The surface that this nanobody covers on its target, an NmrA family transcriptional regulator from Actinomycetes, consists of a largely hydrophobic helical stretch and neighboring loops that mix nonpolar and positively charged side chains. All structures and outcomes here are computed rather than measured, so every effect on binding is a prediction.

Target sequence: MTSTQTILVLGATGQTGQHFTRLALDAGHRVRALARNPAKLSLQHEGLEVVQGSISAPLDLDALLEGVDAVVLMLGDVVAQRDRLVNTTFVRALVPAMRRKGVRRLLYQAGGLSAAPGKRLMPVLRLVRATIARSYDGQHRDNEAVMRWLDTEARDIAWVVHRAGIGSDGPSKGELRRSRTWISIATFVDCAAYSLRLLFDDDAVHTCDGSAYRRGR

Starting nanobody: QVQLQESGGGLVQAGGSLRLSCAASGSISSILIMGWYRQAPGKQRELVAAIAFNGNIKYANSVKGRFTISRDNAANTVYLQMNSLKPEDTAVYYCNVIQFNPEDTLESYWGQGTQVTVSS

Modelled complex:
Amino acid sequence: MTSTQTILVLGATGQTGQHFTRLALDAGHRVRALARNPAKLSLQHEGLEVVQGSISAPLDLDALLEGVDAVVLMLGDVVAQRDRLVNTTFVRALVPAMRRKGVRRLLYQAGGLSAAPGKRLMPVLRLVRATIARSYDGQHRDNEAVMRWLDTEARDIAWVVHRAGIGSDGPSKGELRRSRTWISIATFVDCAAYSLRLLFDDDAVHTCDGSAYRRGR
Amino acid sequence: QVQLQESGGGLVQAGGSLRLSCAASGSISSILIMGWYRQAPGKQRELVAAIAFNGNIKYANSVKGRFTISRDNAANTVYLQMNSLKPEDTAVYYCNVIQFNPEDTLESYWGQGTQVTVSS
């Protein structure tokens, strides 16, 4: 049983982030959402606070983290990530601010085409990355840099990484479970529900695993 | 279940050409990637070329400029045009298909292989 938390969500207007925000609010948590354009976040809820801003512009992180219990990052900018480690740069600024404000929980959503530190992707995923997802290579590399940095520089933070598979729209297909091997193609709502459970899962701290649906018996 | 039928292998002199083809049949749903791998005796299987449904292509560095991959989506068939063949291209060539199964997971299927032998 998780007590009411205040969760800072970055990427709340994104595909997974919208569902995450709704599910966290439905669970009785408070959400502070960073949005470049607050009008694009149509959800209204008494527990929702929307802050205008961007990780790519000056941002008062101490103020943003005030009263926050946990941080969720569900961000990607494929164009900017071609040339720059956008998410890594932000995380390297965010974690010191989290330390100053006493915020110790972090969930980072990477992709299943990004390898965990010291590991190689399965051969089929390497081929998908080299072909279908070639235009996302900067994003995959940025995700890998984030994971490496967290693993070496931020072990005092209870971080967890979800290496999420390719997402899809639509209703829930079932419950995702943490998986060290197989990574399912999942709906955004299922990824969001899983991420909410994962954020507070003490057994998953400092892991970079994927998720998969339970196979039928 | 997907079945792969390879053809076009054989014996050729160095500098010659061969064209491989591979047709996929059976339980076809959504083919994402078709491609060719090769395995020489005593070596690990290596990617030669792959082509995705969106037209993106990956070649091994050793075959760039000499090999051309293409696919016919209507026929679920992939082709490998191999020009300027060298003795080091000698291997068993395998067709590979990656698709989503009905349970929305990635599946990889392999052909039986076709021998390519390049004599000097």

Residues are numbered sequentially along each chain, not by an antibody scheme. At the start, binder Leu32 and Ile33 in CDR1, framework Leu47, Ala50 and Phe53 in CDR2, and Ile98 in CDR3 cover the target's helical Val124, Leu127, Val128 and Ile132. Binder Asn56 and Ile57 hydrogen-bond to target Thr131 and Arg134, respectively. CDR3 also reaches the loops, placing Phe100 on target Ile185, Asp104 beside target Lys173 and Thr105 on target Trp182. Each candidate is made from the best design so far, called the template, and compared with it.

I98M yields a binder predicted to grip the target less firmly than the template. Binder Ile98 rests against target Val124 and Leu127, whereas the methionine candidate cannot be placed on the target with confidence. Both side chains are hydrophobic, so the cost may lie in exchanging a compact, branched shape for a longer, more flexible one.

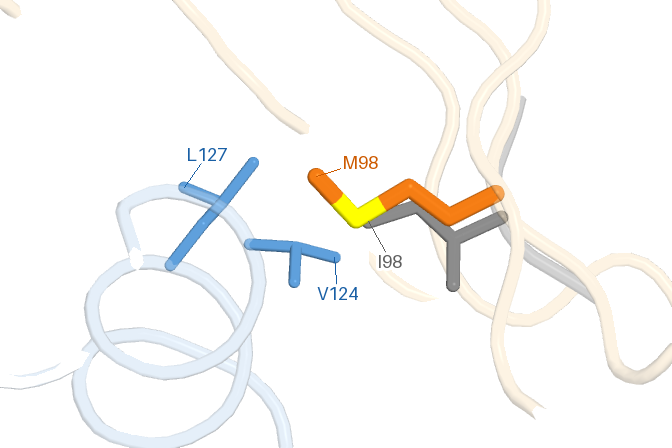
Replacement I98M beside target Val124 and Leu127, with the old side chain in gray, the new one in orange and target residues in blue. Only one of the repeated predictions is pictured each time, with dashes for its possible hydrogen bonds; the text follows the consensus of the predictions, so the two can differ.

The D104L variant is expected to bind the target far worse. In the template, Asp104 of CDR3 forms a salt bridge with target Lys173; with leucine, no reliable binding arrangement emerges. Leucine branches much as aspartate does but has no charge, which suggests that the pairing with lysine matters here.

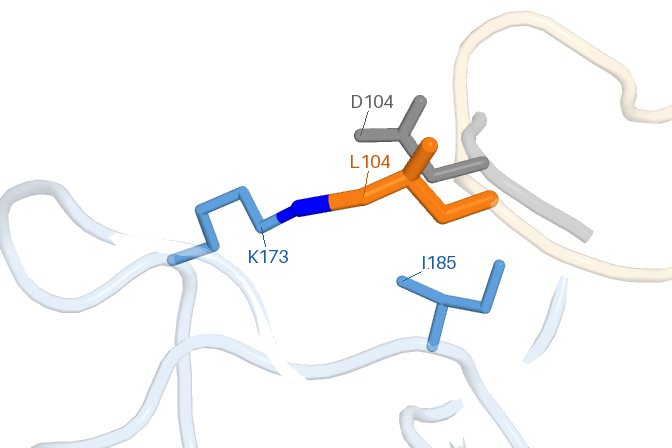
Replacement D104L, shown with target Lys173 and Ile185.

Variant L106F behaves in the prediction as an improved binder. Leu106 in CDR3 only grazes target Leu125, Val128 and Trp182, while phenylalanine settles against Val124, Leu125, Val128 and Ile185. The larger ring appears to fill a nonpolar space between helix and loop that leucine leaves partly open. This candidate becomes the template.

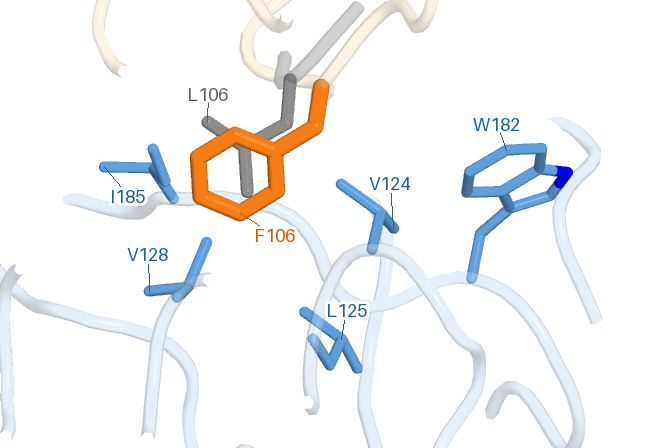
Replacement L106F among target Val124, Leu125, Val128, Trp182 and Ile185.

With T105E, predicted binding holds at about the template's level. Although binder Thr105 touches target Trp182 in the starting design, it has no consistent partner in the current template, and glutamate finds none either. An added charge presumably offers little without something to pair with. Threonine stays.

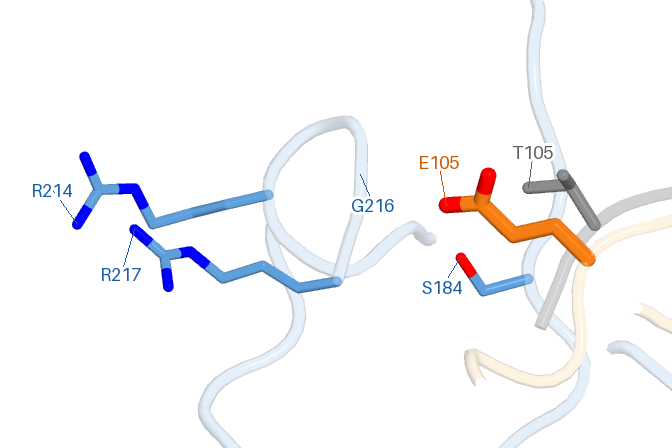
Replacement T105E, with target Ser184, Arg214, Gly216 and Arg217.

N56T gives a candidate whose modeled grip is far weaker than the template's. Binder Asn56 hydrogen-bonds to the backbone of target Thr131 and lies against Thr131 and Arg134. The threonine candidate has no dependable placement. Threonine is polar too, but it is shorter and branches next to the backbone, so its hydroxyl may be unable to reach where the amide does.

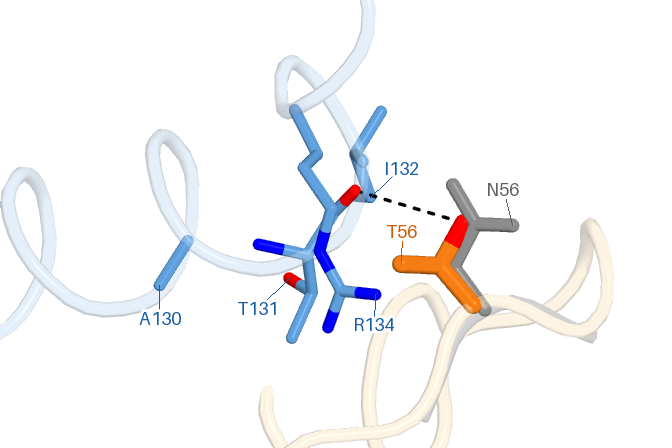
Replacement N56T near target Ala130, Thr131, Ile132 and Arg134.

The I33L variant is computed to bind much worse. Ile33 in CDR1 sits against target Leu127, Val128 and Ile132, and with leucine the geometry of the complex becomes uncertain. The two residues are isomers, so the result points to a close fit against the helix, in which the position of a branch matters.

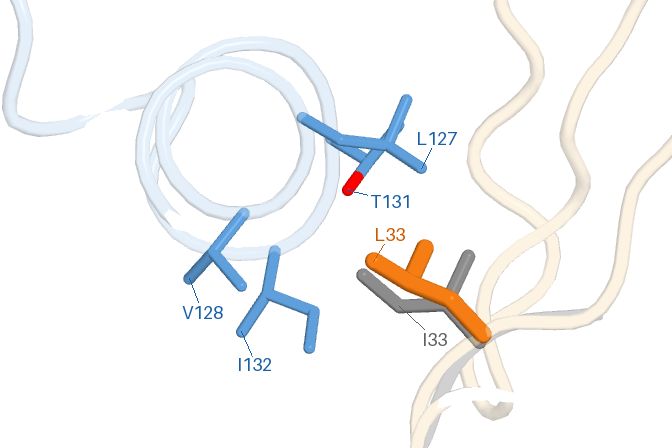
Replacement I33L alongside target Leu127, Val128, Thr131 and Ile132.

Variant A52V is modeled as a severely compromised binder. Ala52 in CDR2 makes only glancing contact with target Thr131 and Ile132, and the valine candidate produces no trustworthy complex. Light contact need not mean spare room: the added methyl groups may crowd the helix or disturb the binder's own loop.

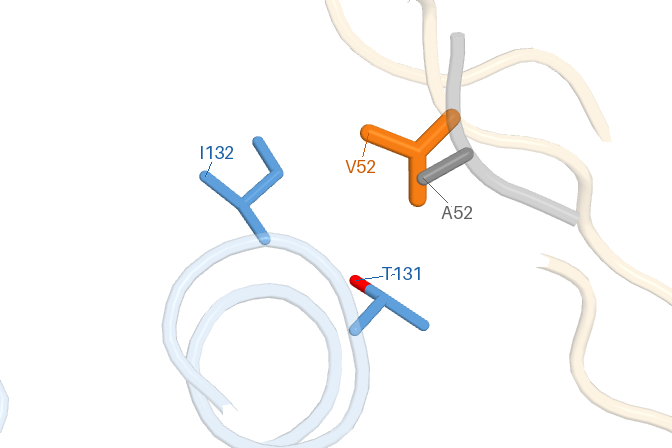
Replacement A52V next to target Thr131 and Ile132.

When D104L is made again, now on the template carrying Phe106, predicted binding worsens sharply. Binder Asp104 still pairs with target Lys173 in this template, and leucine again leaves the binding mode unresolved. The extra hydrophobic contact from Phe106 apparently cannot make up for removing the aspartate.

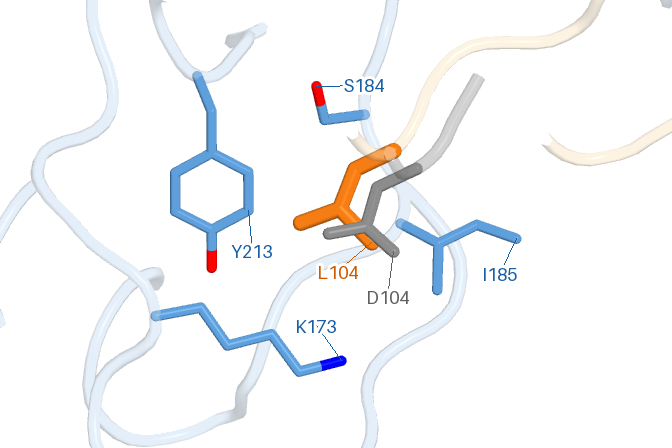
Replacement D104L, drawn with target Lys173, Ser184, Ile185 and Tyr213.

N54W yields a binder expected to hold the target far less firmly. Asn54 in CDR2 just brushes target Ile132. Tryptophan might seem a natural partner for that nonpolar residue, but the candidate cannot be positioned reliably. Its bulk may not fit, or the loop may need a backbone shape that asparagine adopts more readily.

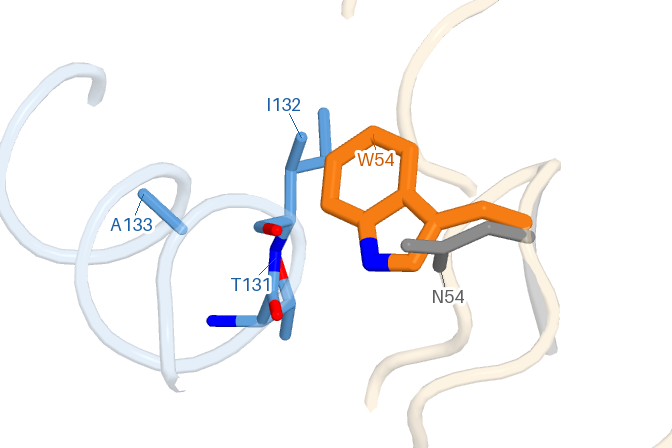
Replacement N54W, with the variant laid onto the earlier design's pose beside target Thr131, Ile132 and Ala133.

The F106R variant binds far worse in the prediction. Binder Phe106 lies among target Val124, Leu125, Val128 and Ile185, and no convincing arrangement is found with arginine. None of those side chains can compensate for a charge, so burying arginine among them is probably costly. A large side chain alone does not seem to be enough.

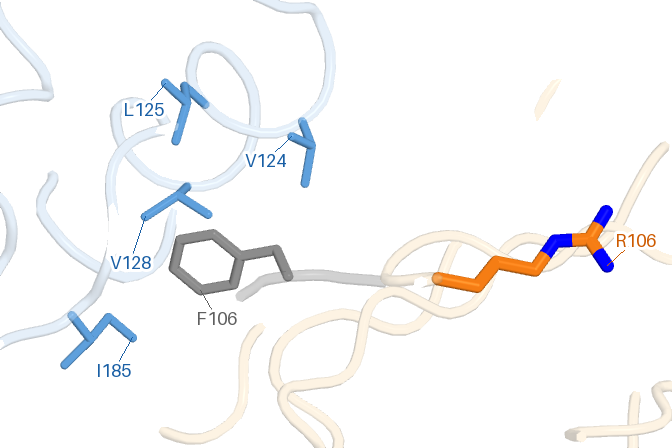
Replacement F106R, with the variant superimposed on the earlier design's pose among target Val124, Leu125, Val128 and Ile185.

Variant I98V emerges as a better predicted binder. Binder Ile98 contacts target Val124 and Leu127, while valine, shorter by one carbon, keeps only Val124. The contacts alone do not explain the gain. Taken with the methionine result, it suggests that a compact, branched side chain fits most comfortably here. Val98 joins Phe106 in the template.

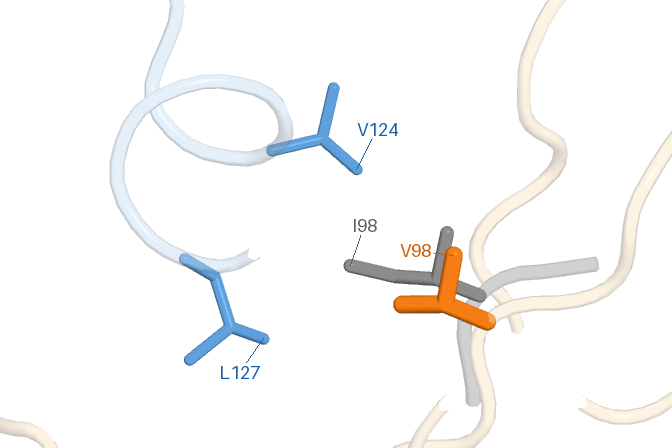
Replacement I98V beside target Val124 and Leu127.

With A52Y, computed binding worsens greatly. The light touch of binder Ala52 on target Thr131 and Ile132 gives way to a complex too uncertain to interpret. Since a modest aliphatic side chain and a large aromatic one both fare badly, lack of space is the likeliest explanation.

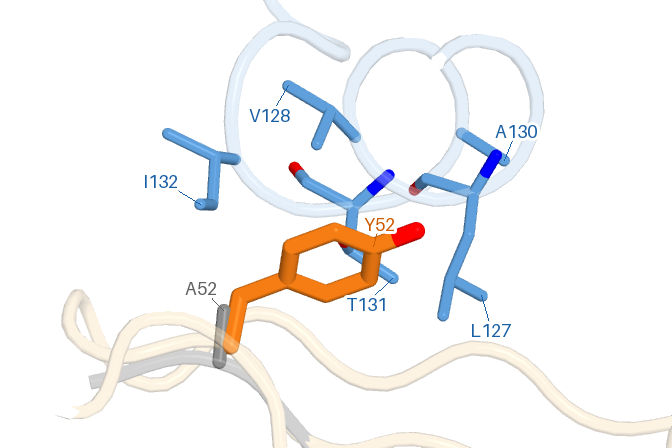
Replacement A52Y, with the variant laid onto the earlier design's pose near target Leu127, Val128, Ala130, Thr131 and Ile132.

N56R produces a binder predicted to grip less firmly than the template. Arginine still leans on target Thr131, but it loses the hydrogen bond that binder Asn56 makes to that residue's backbone, along with the contact to target Arg134. Repulsion between the arginines may contribute, though a need for the amide's particular reach and bonding would explain the threonine result as well.

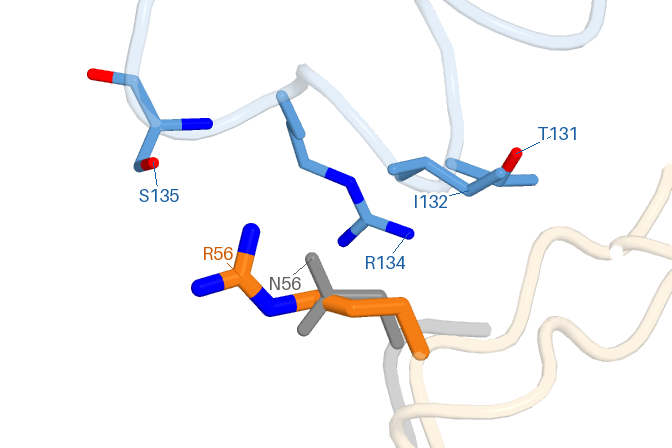
Replacement N56R with target Thr131, Ile132, Arg134 and Ser135.

The N54Y variant is expected to bind the target much worse. Binder Asn54 has only marginal contact with target Ile132, yet tyrosine, like tryptophan, leaves the nanobody without a well-defined position. This part of CDR2 seems to favor a small polar residue over an aromatic ring, even one bearing a hydroxyl.

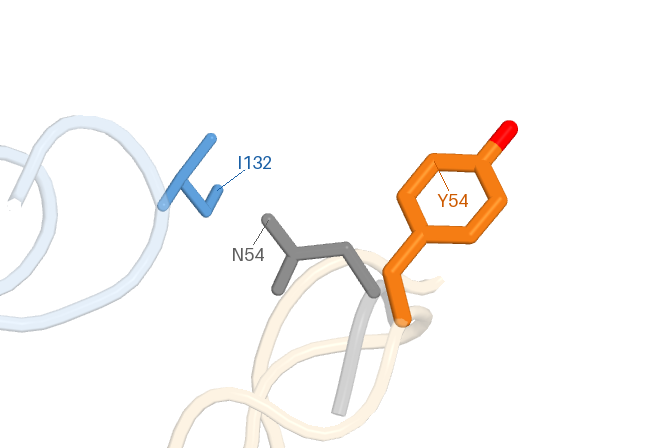
Replacement N54Y, with the variant superimposed on the earlier design's pose next to target Ile132.

Variant F100L behaves as an improved binder in the model. Leucine keeps the contact that binder Phe100 makes with target Ile185, and the differences appear elsewhere. Binder Asn54 gains a hydrogen bond to the backbone of target Ile132, the backbone of binder Glu103 gains one to target Ser184, and binder Leu32 no longer rests on Ile132. The smaller side chain may let the loops settle into better hydrogen-bonding positions. Leu100 is carried forward with Val98 and Phe106.

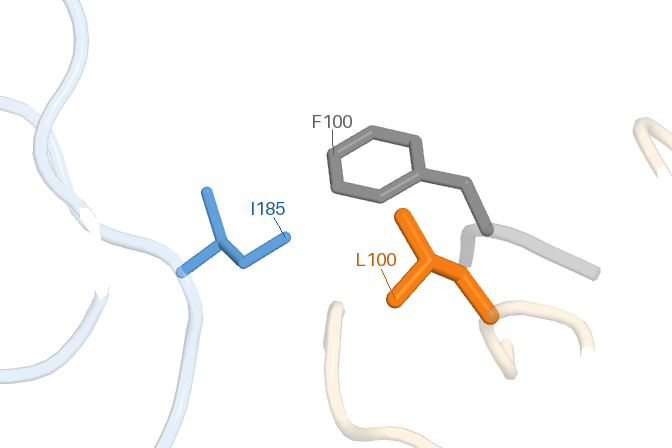
Replacement F100L beside target Ile185.

For L100A, the predicted consequence is weaker binding. Alanine scarcely reaches target Ile185, against which leucine sits. Binder Glu103 loses its backbone hydrogen bond to target Ser184 and binder Thr105 loses contact with the same serine, although binder Leu32 returns to target Ile132. Position 100 seems to need enough bulk to support CDR3, with leucine a better size than either alanine or phenylalanine.

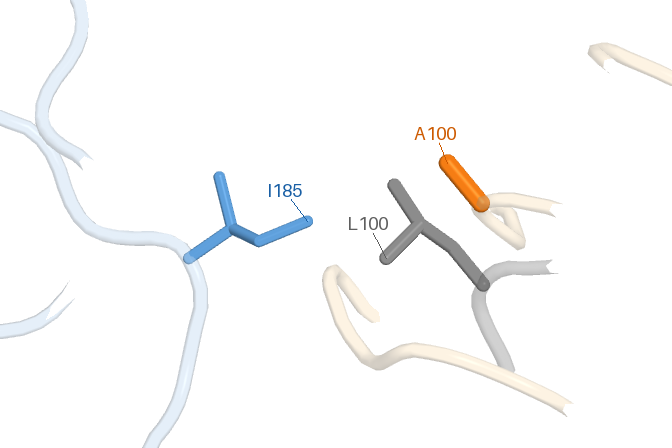
Replacement L100A, shown with target Ile185.

E103D yields a binder whose computed grip is weaker than the template's. Binder Glu103 lies against target Arg214 and bonds through its backbone to target Ser184, whereas aspartate makes no lasting contact. The backbone hydrogen bond between binder Asp104 and target Ile185 also goes, as does the contact of binder Thr105 with Ser184, while binder Leu32 regains target Ile132. Because the charge is unchanged, glutamate's extra length probably helps hold this stretch of CDR3 against the target. Glutamate stays.

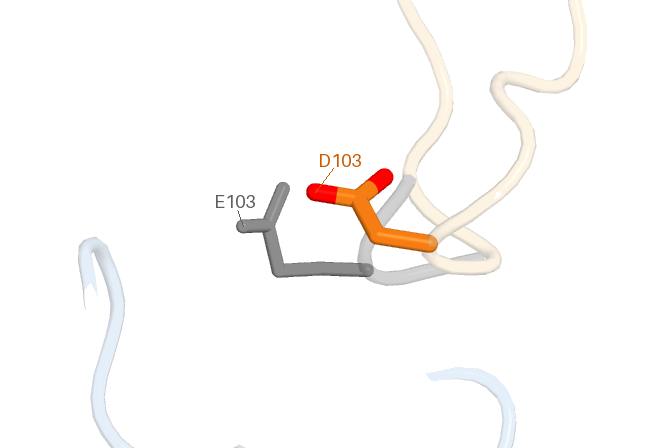
Replacement E103D, with the old binder laid onto the new pose and no target residue near enough to be drawn.

The best design overall is I98V/F100L/L106F, with all its replacements in CDR3. It is predicted to bind far better than the starting nanobody, and its interface is modeled with confidence.

Final nanobody: QVQLQESGGGLVQAGGSLRLSCAASGSISSILIMGWYRQAPGKQRELVAAIAFNGNIKYANSVKGRFTISRDNAANTVYLQMNSLKPEDTAVYYCNVVQLNPEDTFESYWGQGTQVTVSS

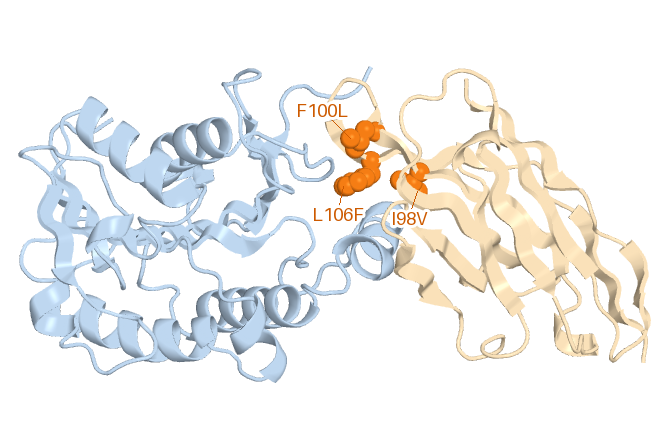
The whole final complex, with the target in pale blue, the binder in pale orange and the side chains from I98V/F100L/L106F as orange spheres.

The predictions favor a binder that covers the target's helix and nearby Ile185 with closely fitted nonpolar side chains. On the binder, that means an aromatic ring at 106 spanning helix and loop, a compact valine at 98, a medium-sized leucine at 100, and isoleucine at 33 against target Leu127, Val128 and Ile132.

Around that core, they favor polar groups of particular reach. In CDR2, Asn54 and Asn56 bond to the target backbone at Ile132 and Thr131, with a small Ala52 alongside. In CDR3, Asp104 pairs with target Lys173 and Glu103 extends to target Arg214, while their backbones bond to target Ile185 and Ser184. Binder position 105 tolerates glutamate without benefit, though only a template in which it lacks steady contact supports that conclusion.

The changes to avoid in the binder, by these predictions, are added bulk at 52, aromatic rings at 54, positive charge at 106, loss of the amide at 56 or the acid at 104, and trimming 100 to alanine. Even the conservative replacements I33L, I98M and E103D weaken modeled binding, so this surface appears to want side chains matched in length and branching as well as in chemistry.